Reading the interface of a helical minibinder

The starting design is a 65-residue minibinder that lays two helices against the antitoxin Xre/MbcA/ParS-like toxin-binding domain-containing protein from Candidatus Woesearchaeota. All structures and binding effects here are computed, not measured.

Target sequence: MEKEDIEHILKQHKKLLDKPRSCISEAEQGVLNKYNSLLNQIPKDIKDAMEGVIKEDNYVEWYYSPNEFLGKPPYESPKKEVMDTIHCIEWGIPS

Starting binder: SPSSRQRRAMREFMRRRREIMRDYRRALREAERSGSPEAVRRVKEEFIRRMYALMYQFFGVKPPN

Modelled complex:
Amino acid sequence: MEKEDIEHILKQHKKLLDKPRSCISEAEQGVLNKYNSLLNQIPKDIKDAMEGVIKEDNYVEWYYSPNEFLGKPPYESPKKEVMDTIHCIEWGIPS
Amino acid sequence: SPSSRQRRAMREFMRRRREIMRDYRRALREAERSGSPEAVRRVKEEFIRRMYALMYQFFGVKPPN
């Protein structure tokens, strides 16, 4: 899936978060299906590292959106840098 | 090993975190002197809110809830 397609799916998915499931059109269901595909494409070891550190409902947005620490989306970053970022997040969480 | 971008981002994050910690410690002392449990709770909630805002800015992480 191209970078522009991913950004589009993330943007459209945000619009659906507050919408009742009974009001979801066929086209909107296509967006949800693609969003779930993005979730399933996150490598297992990265998903495991995110557990308990990043909320599950934020995995896709996090993995596919740029952040200041990496300067680009995690999916475009070397796995080691992504893992290091997750460890930094865990360290920084207020206790 | 972290890149130069990552080192700069971490330094700025730590600087901003120190500011939040300083403000928190001052506000907590004032709230504790007031003897009001509600004041202490509000100070702690504001600290958590500010810390997660900073975490979101630098790492893209939303708060739990």
């Amino acid at each position: 899936m191209e970078k522009e397609d991913i950004e589009h799916i993330l943007k459209q998915h945000k619009k659906l978060l507050d919408k009742p499931r009974s009001c979801i059109s066929e086209a909107e269901q296509g967006v949800l299906n693609k969003y779930n595909s993005l979730l399933n494409q996150i490598p297992k070891d990265i998903k495991d590292a995110m557990e308990g550190v990043i909320k599950e409902d934020n995995y896709v947005e996090w993995y596919y959106s740029p952040n200041e620490f990496l300067g680009k989306p995690p999916y475009e970053s070397p796995k080691k840098e992504v893992m290091d970022t997750i460890h930094c997040i865990e360290w920084g969480i207020p206790s | 090993s972290p890149s130069s971008r990552q080192r700069r981002a971490m330094r700025e994050f730590m600087r901003r975190r120190r500011e939040i910690m300083r403000d928190y410690r001052r506000a907590l002392r004032e709230a504790e002197r007031s003897g009001s449990p509600e004041a202490v709770r509000r100070v702690k909630e504001e600290f958590i809110r500010r810390m997660y805002a900073l975490m979101y800015q630098f790492f893209g992480v939303k708060p739990p809830n």

The binder's first helix lies across target F69, C88 and W91. Its second runs from target P94 past I89 to F69, and the tail reaches target N58 and E61. Each candidate edits the binder that is best so far, called the parent.

Binder P2, in the opening loop, has no steady hold on the target. Does P2->F weaken binding? No, it is predicted to strengthen it, and this candidate becomes the parent. F2 rests against target F69 and D84. The added buried surface probably outweighs the loss of contacts from binder M14 to target W91 and binder I48 to target P94.

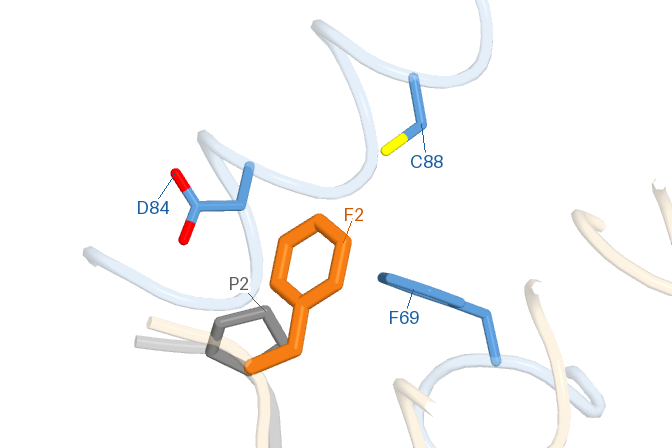
P2->F beside target F69, D84 and C88, with the old side chain gray, the new one orange and target residues blue. In every panel, a dashed line is a polar contact in that particular model; some don't hold up in repeat predictions, and the text doesn't count them.

Binder F2 touches target F69 and D84, while binder F59 sits among target F69, C88 and I89, its backbone hydrogen-bonded to W62. What would you predict for complex formation with F2->M and F59->Y? It is predicted to be strongly disfavoured. No reliable bound arrangement emerges, so contacts cannot show which edit is responsible.

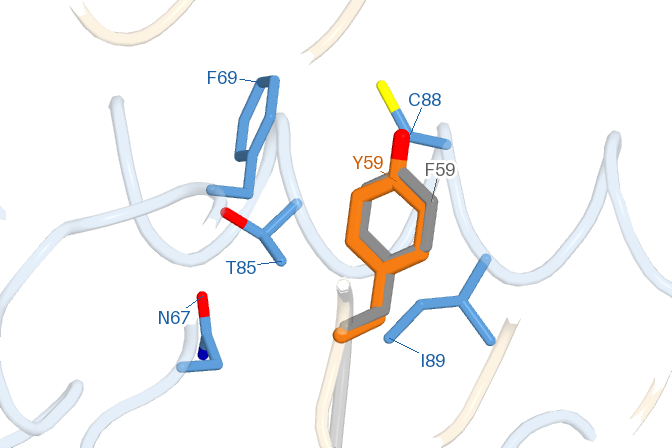
F59->Y near target F69, C88 and I89.

Binder M55 lies against target I89, G92 and I93, beside the patch that binder F59 occupies. Is the effect of M55->W with F59->Y on affinity positive, negative or null? Negative, by prediction. Y59 keeps the old contacts, but W55 retains only target G92, and binder R5 loses its bonds to target E68. The bulkier pair may fit less closely.

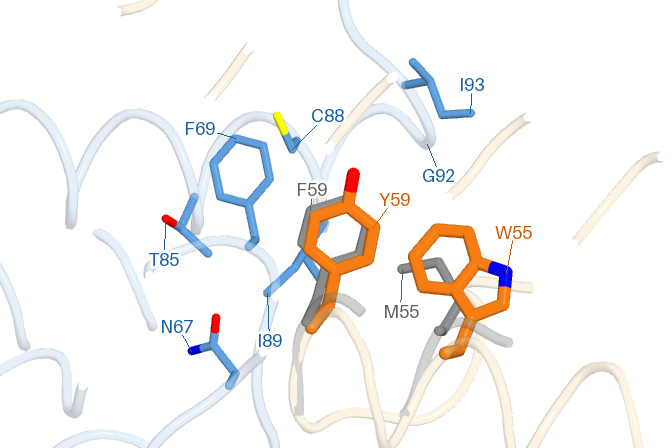
F59->Y and M55->W near target F69, C88, I89, G92 and I93.

Binder M51 touches target P94. Binder K62 touches target N58 and forms a salt bridge with E61, but lies near the target's positive K14. What is the expected effect of M51->A with K62->P on binding? Positive, and both edits are carried forward. A51 has no steady contact, P62 still meets target N58, and binder Y56 gains a hydrogen bond to target E61. Relieving charge repulsion and stiffening the tail may help, though neither edit is tested alone.

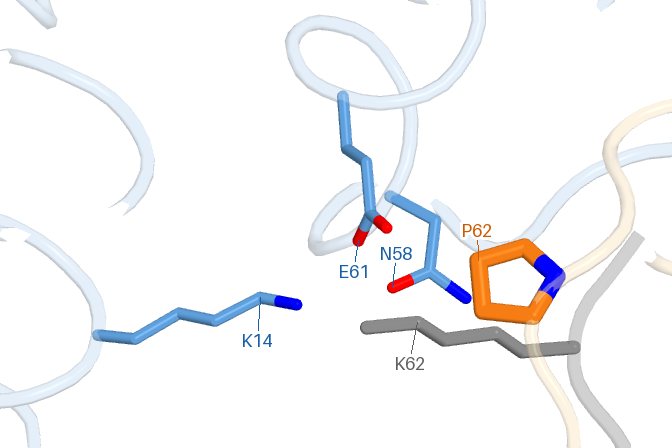
K62->P near target K14, N58 and E61.

Consider Q6->G with F59->L, where binder Q6 touches target F69 and E81, and binder F59 covers target F69, C88 and I89. Does the pair raise, lower or preserve binding? It lowers predicted binding sharply. G6 only grazes target F69, and L59 no longer reaches target C88. Both residues are smaller, and glycine may also loosen the helix.

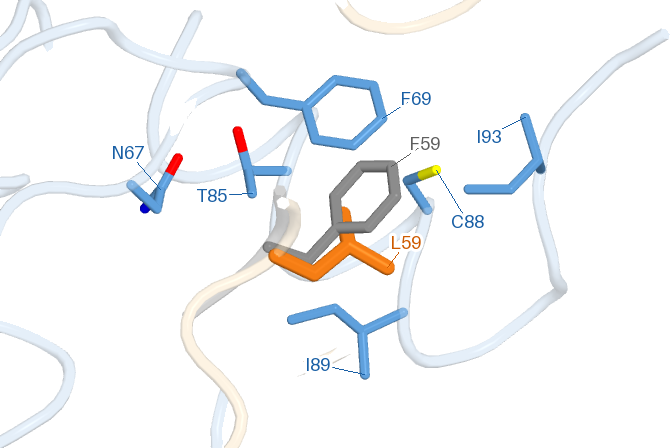
F59->L near target F69, C88 and I89.

Binder R5 forms a salt bridge with target E68 and touches G71, while its neighbour Q6 meets target F69 and E81. Do R5->A and Q6->I weaken binding? Yes, the predicted loss is large, and no dependable complex is found. Removing two polar side chains may strip away interactions that position the first helix.

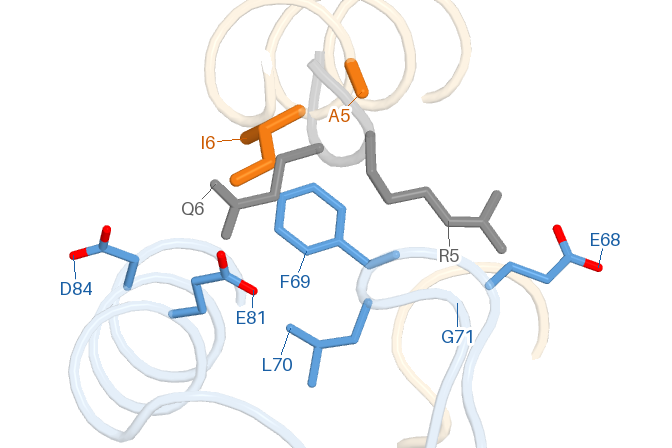
Q6->I and R5->A near target E68, F69, G71 and E81.

Binder F2 rests on target F69 and D84. Binder F58 leans on target E68 and shares a backbone hydrogen bond with target F69. How should F2->Y with F58->Y affect complex formation? It is predicted to be much less favourable. Both tyrosines keep those contacts, but binder S1, Q6 and Q57 lose links to target K80, E81 and E68, respectively. The new hydroxyls may be costly to bury, though the local contacts do not explain so large a drop.

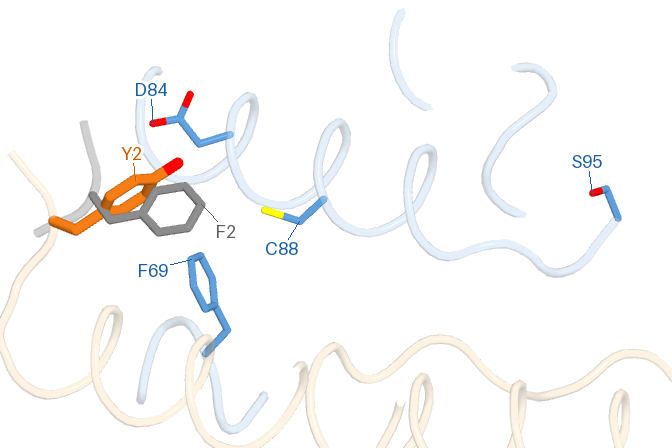
F2->Y near target F69, D84 and C88.

Binder F59 fills the patch at target F69, C88 and I89, and binder G60 just brushes target W62 and N67. Is the effect of F59->L with G60->A on affinity positive, negative or null? Strongly negative in the prediction, with no trustworthy placement of the binder. Leucine may underfill the patch, and alanine may hinder the turn after the helix.

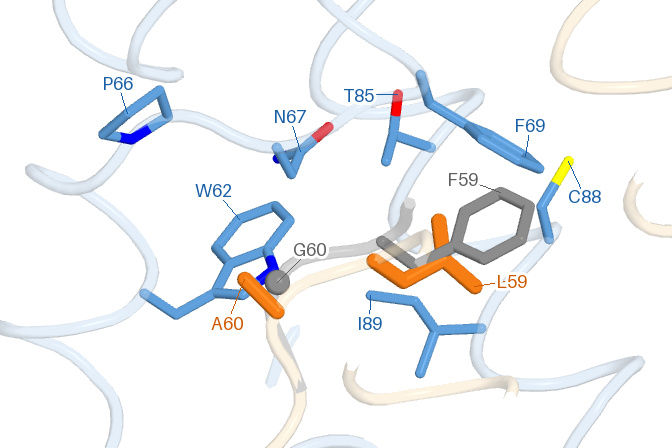
F59->L and G60->A near target W62, N67, F69, C88 and I89.

In this parent, binder M55 only skims target I93, and binder P62 touches target N58. What do M55->I and P62->L do to predicted binding? Negative. I55 meets target G92 and I93, and L62 keeps target N58. Although the first helix gains some packing, binder R5 loses its salt bridge. A branch close to the backbone at 55 or a looser tail could be responsible.

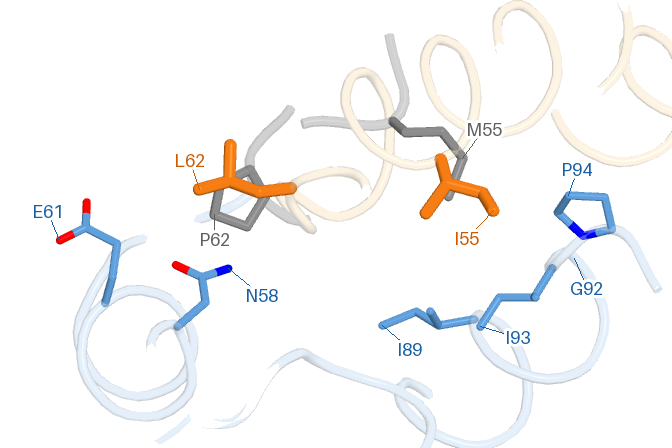
M55->I and P62->L near target N58, E61, G92 and I93.

Consider R16->Q with F47->Y, at binder positions that make no lasting target contact. Do they raise, lower or preserve binding? They raise it in the prediction, and both pass into the parent. Q16 still has no steady partner, while Y47 and its neighbour I48 settle against target P94. Binder Q6 also gains a hydrogen bond to target E81. Better enclosure of the target proline is a plausible reason, but the edits' shares cannot be separated.

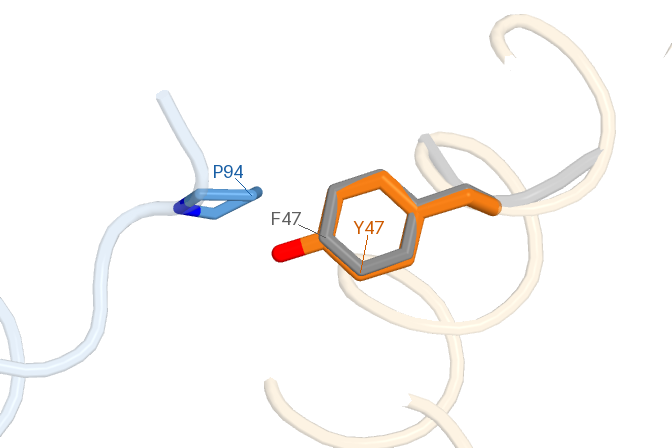
F47->Y beside target P94, with the old binder laid onto the new pose.

Binder F59 still nestles against target F69, C88 and I89, and binder P62 against target N58. Do F59->R and P62->V weaken binding? Yes, predicted binding falls steeply, leaving no credible bound structure. A charge probably suits this greasy patch poorly, and losing the proline may add to the cost.

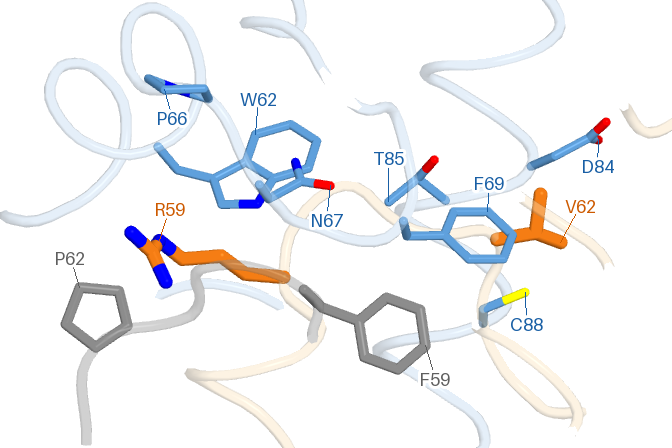
F59->R and P62->V near target W62, F69 and C88, with the variant laid onto the earlier design's pose.

Binder M10 and F59 both touch target F69 and C88. What would you predict for complex formation after M10->W and F59->Q? It is predicted to be heavily disfavoured, and the binder's position becomes uncertain. Tryptophan may crowd the shared patch, while glutamine puts a polar group where a ring sits in the parent.

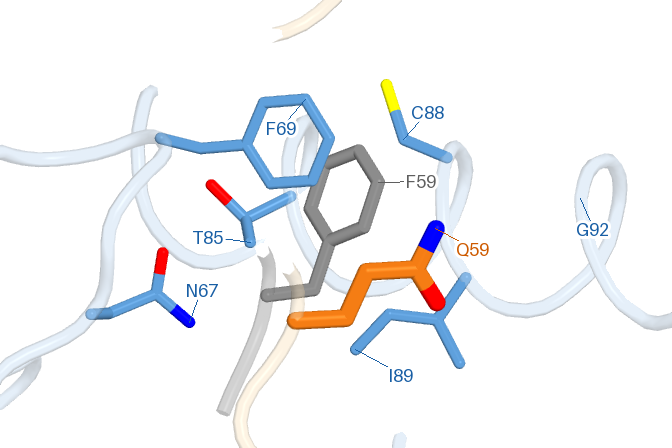
F59->Q near target F69, C88 and I89.

Binder R5 holds target E68 through a salt bridge and a hydrogen bond to its backbone, and also touches target G71. Is the effect of R5->S on affinity positive, negative or null? Negative, by a wide computed margin. S5 makes no steady contact. This lone edit shows that arginine matters here, probably because serine lacks the reach and charge to engage the target loop.

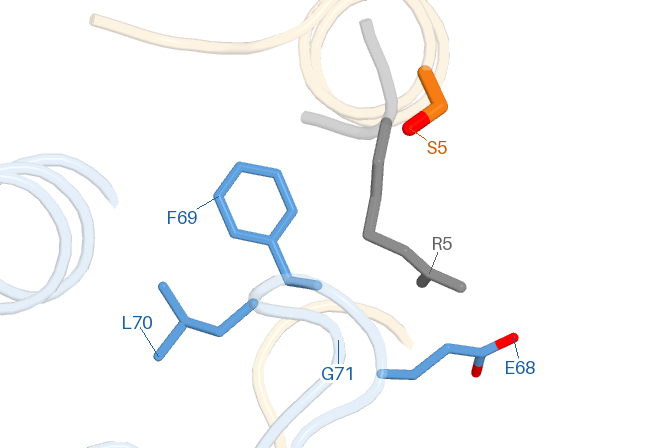
R5->S near target E68, F69, L70 and G71.

Binder Q6 touches target F69 and hydrogen-bonds to E81, while binder R17 grazes target W91 and G92. What is the expected effect of Q6->I with R17->S on binding? Negative, and severely so, with no convincing complex. Both candidates carrying I6 fare this way, which suggests that glutamine matters, although each includes another edit.

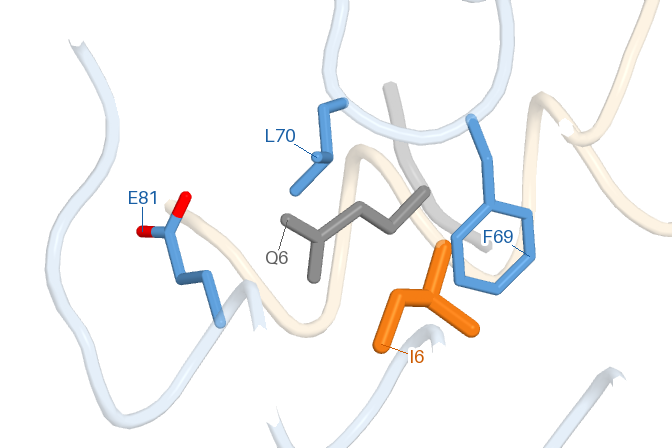
Q6->I near target F69, L70 and E81.

Consider Y52->F with F58->H. Binder Y52 touches target P94, and binder F58 rests on target E68, bonding backbone to backbone with it and F69. Do the edits raise, lower or preserve binding? They lower modelled binding greatly. F52 keeps its contact, but H58 retains only the bond to target F69, and binder R5 loses its salt bridge. A poorer grip on target E68 seems likely, though the missing hydroxyl at 52 could also count.

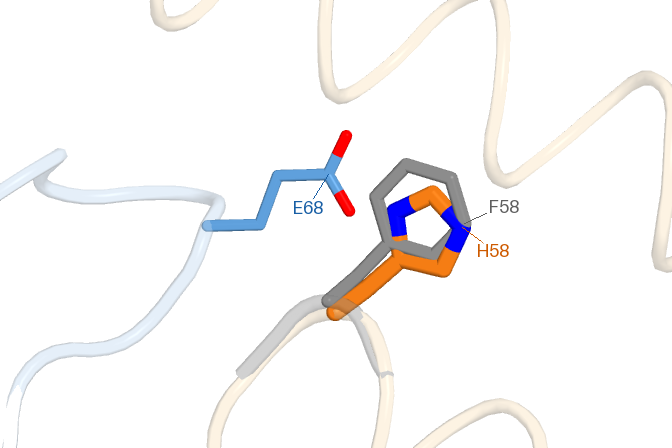
F58->H beside target E68.

Binder A51 now touches target P94, and binder P64 lightly brushes target K55. Do A51->P and P64->L weaken binding? Yes, they are predicted to. Neither new residue holds a steady contact, and binder Y47 lets go of target P94. Proline lacks the backbone hydrogen that a helix relies on, so it may distort this stretch.

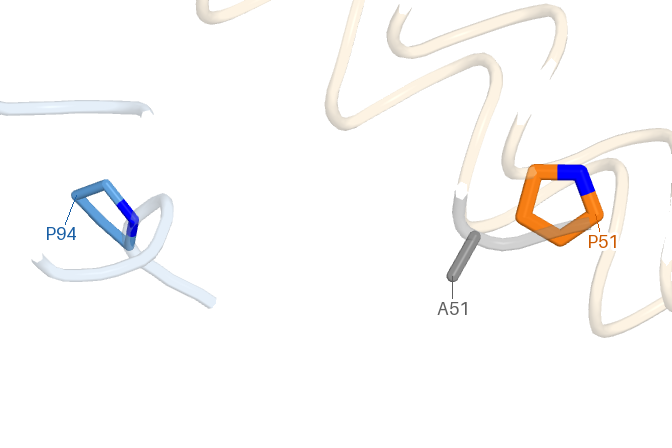
A51->P beside target P94.

Binder M10 lies on target F69 and C88, and binder M55 on target I89 and G92. How should M10->L with M55->L affect complex formation? It is predicted to be favoured, and this candidate becomes the parent. L10 keeps target C88, while L55 adds target I93. Binder R5 loses its salt bridge, but it and Q6 gain hydrogen bonds to the backbone of target F69. Leucine suits helices and is less flexible than methionine, so either edit may steady the fit.

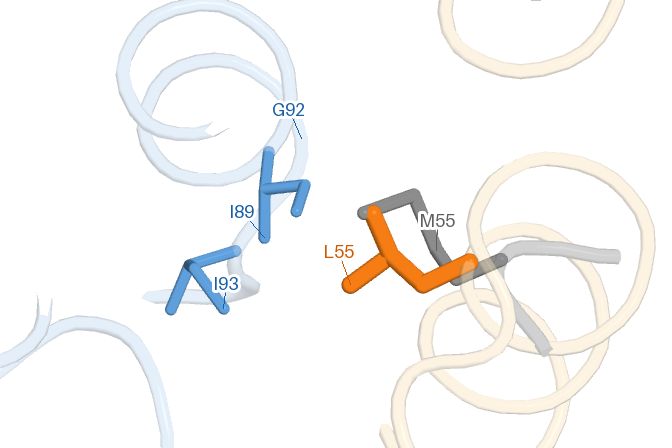
M55->L near target I89, G92 and I93.

Binder A51 remains against target P94. Is the effect of A51->V on affinity positive, negative or null? Essentially null, as computed. V51 touches the same proline, while binder L55 loses target I93. There seems to be room for a slightly larger side chain, but no reward.

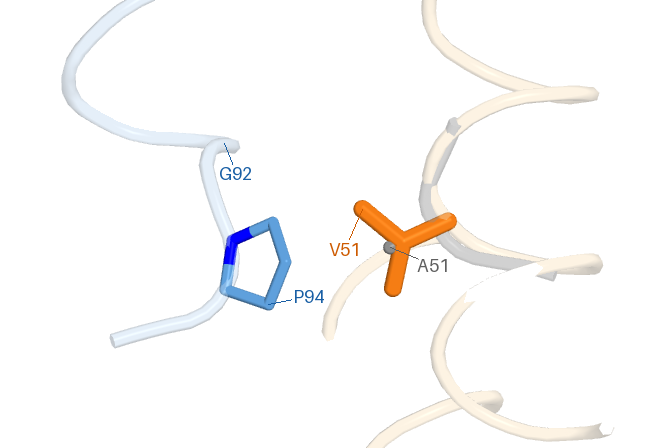
A51->V near target G92 and P94.

Binder A51 and Y52 both meet target P94, and Y52 also reaches target I93. What is the predicted effect of A51->Q with Y52->V on binding? Negative, and the drop is large. Neither replacement keeps a steady contact, and binder R5 and Q6 lose their bonds to the backbone of target F69. Uncovering the target proline may shift the whole binder.

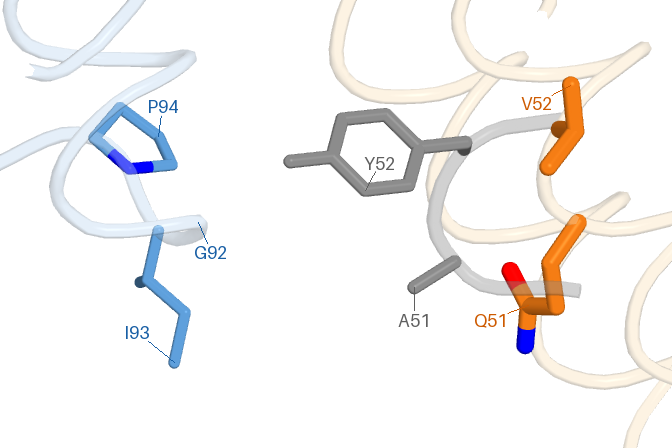
Y52->V and A51->Q near target G92, I93 and P94.

The best design carries P2->F, M10->L, R16->Q, F47->Y, M51->A, M55->L and K62->P. It is predicted to bind far better than the start, with a confidently modelled interface.

Final binder: SFSSRQRRALREFMRQRREIMRDYRRALREAERSGSPEAVRRVKEEYIRRAYALLYQFFGVPPPN

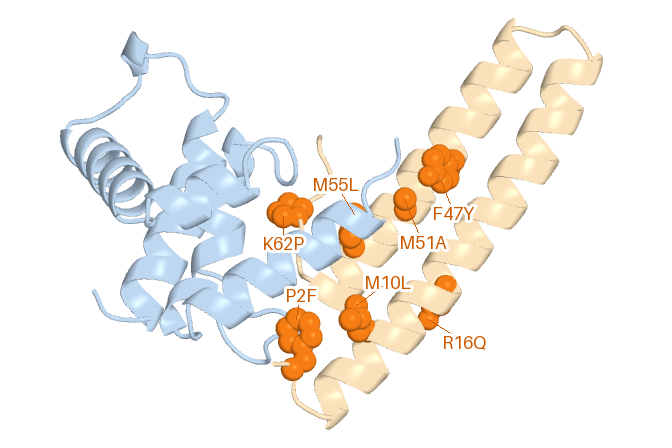
The final complex, with the target pale blue, the binder pale orange and side chains that differ from the start as orange spheres.

The predictions favor a binder that covers the target's hydrophobic patch at F69, C88 and I89, using phenylalanines at binder positions 2 and 59 with A9 and L10 alongside. At the target's E68 and F69 loop they favor long polar side chains, binder R5 and Q6, plus F58 with its backbone hydrogen bond. Along target G92, I93 and P94 they favor leucine at binder position 55, tyrosines at 47 and 52, and a small nonpolar residue, alanine or valine, at 51. Binder F13, M14 and R17 cover target W91, and proline appears to suit binder position 62.

Single edits support binder F2, R5 and the tolerance at 51, while the other preferences rest on paired edits or modelled contacts. With that caution, the predictions argue against shortening binder R5, replacing Q6, F58 or F59 even with fairly similar residues, removing the ring at 52, or putting proline inside the second helix.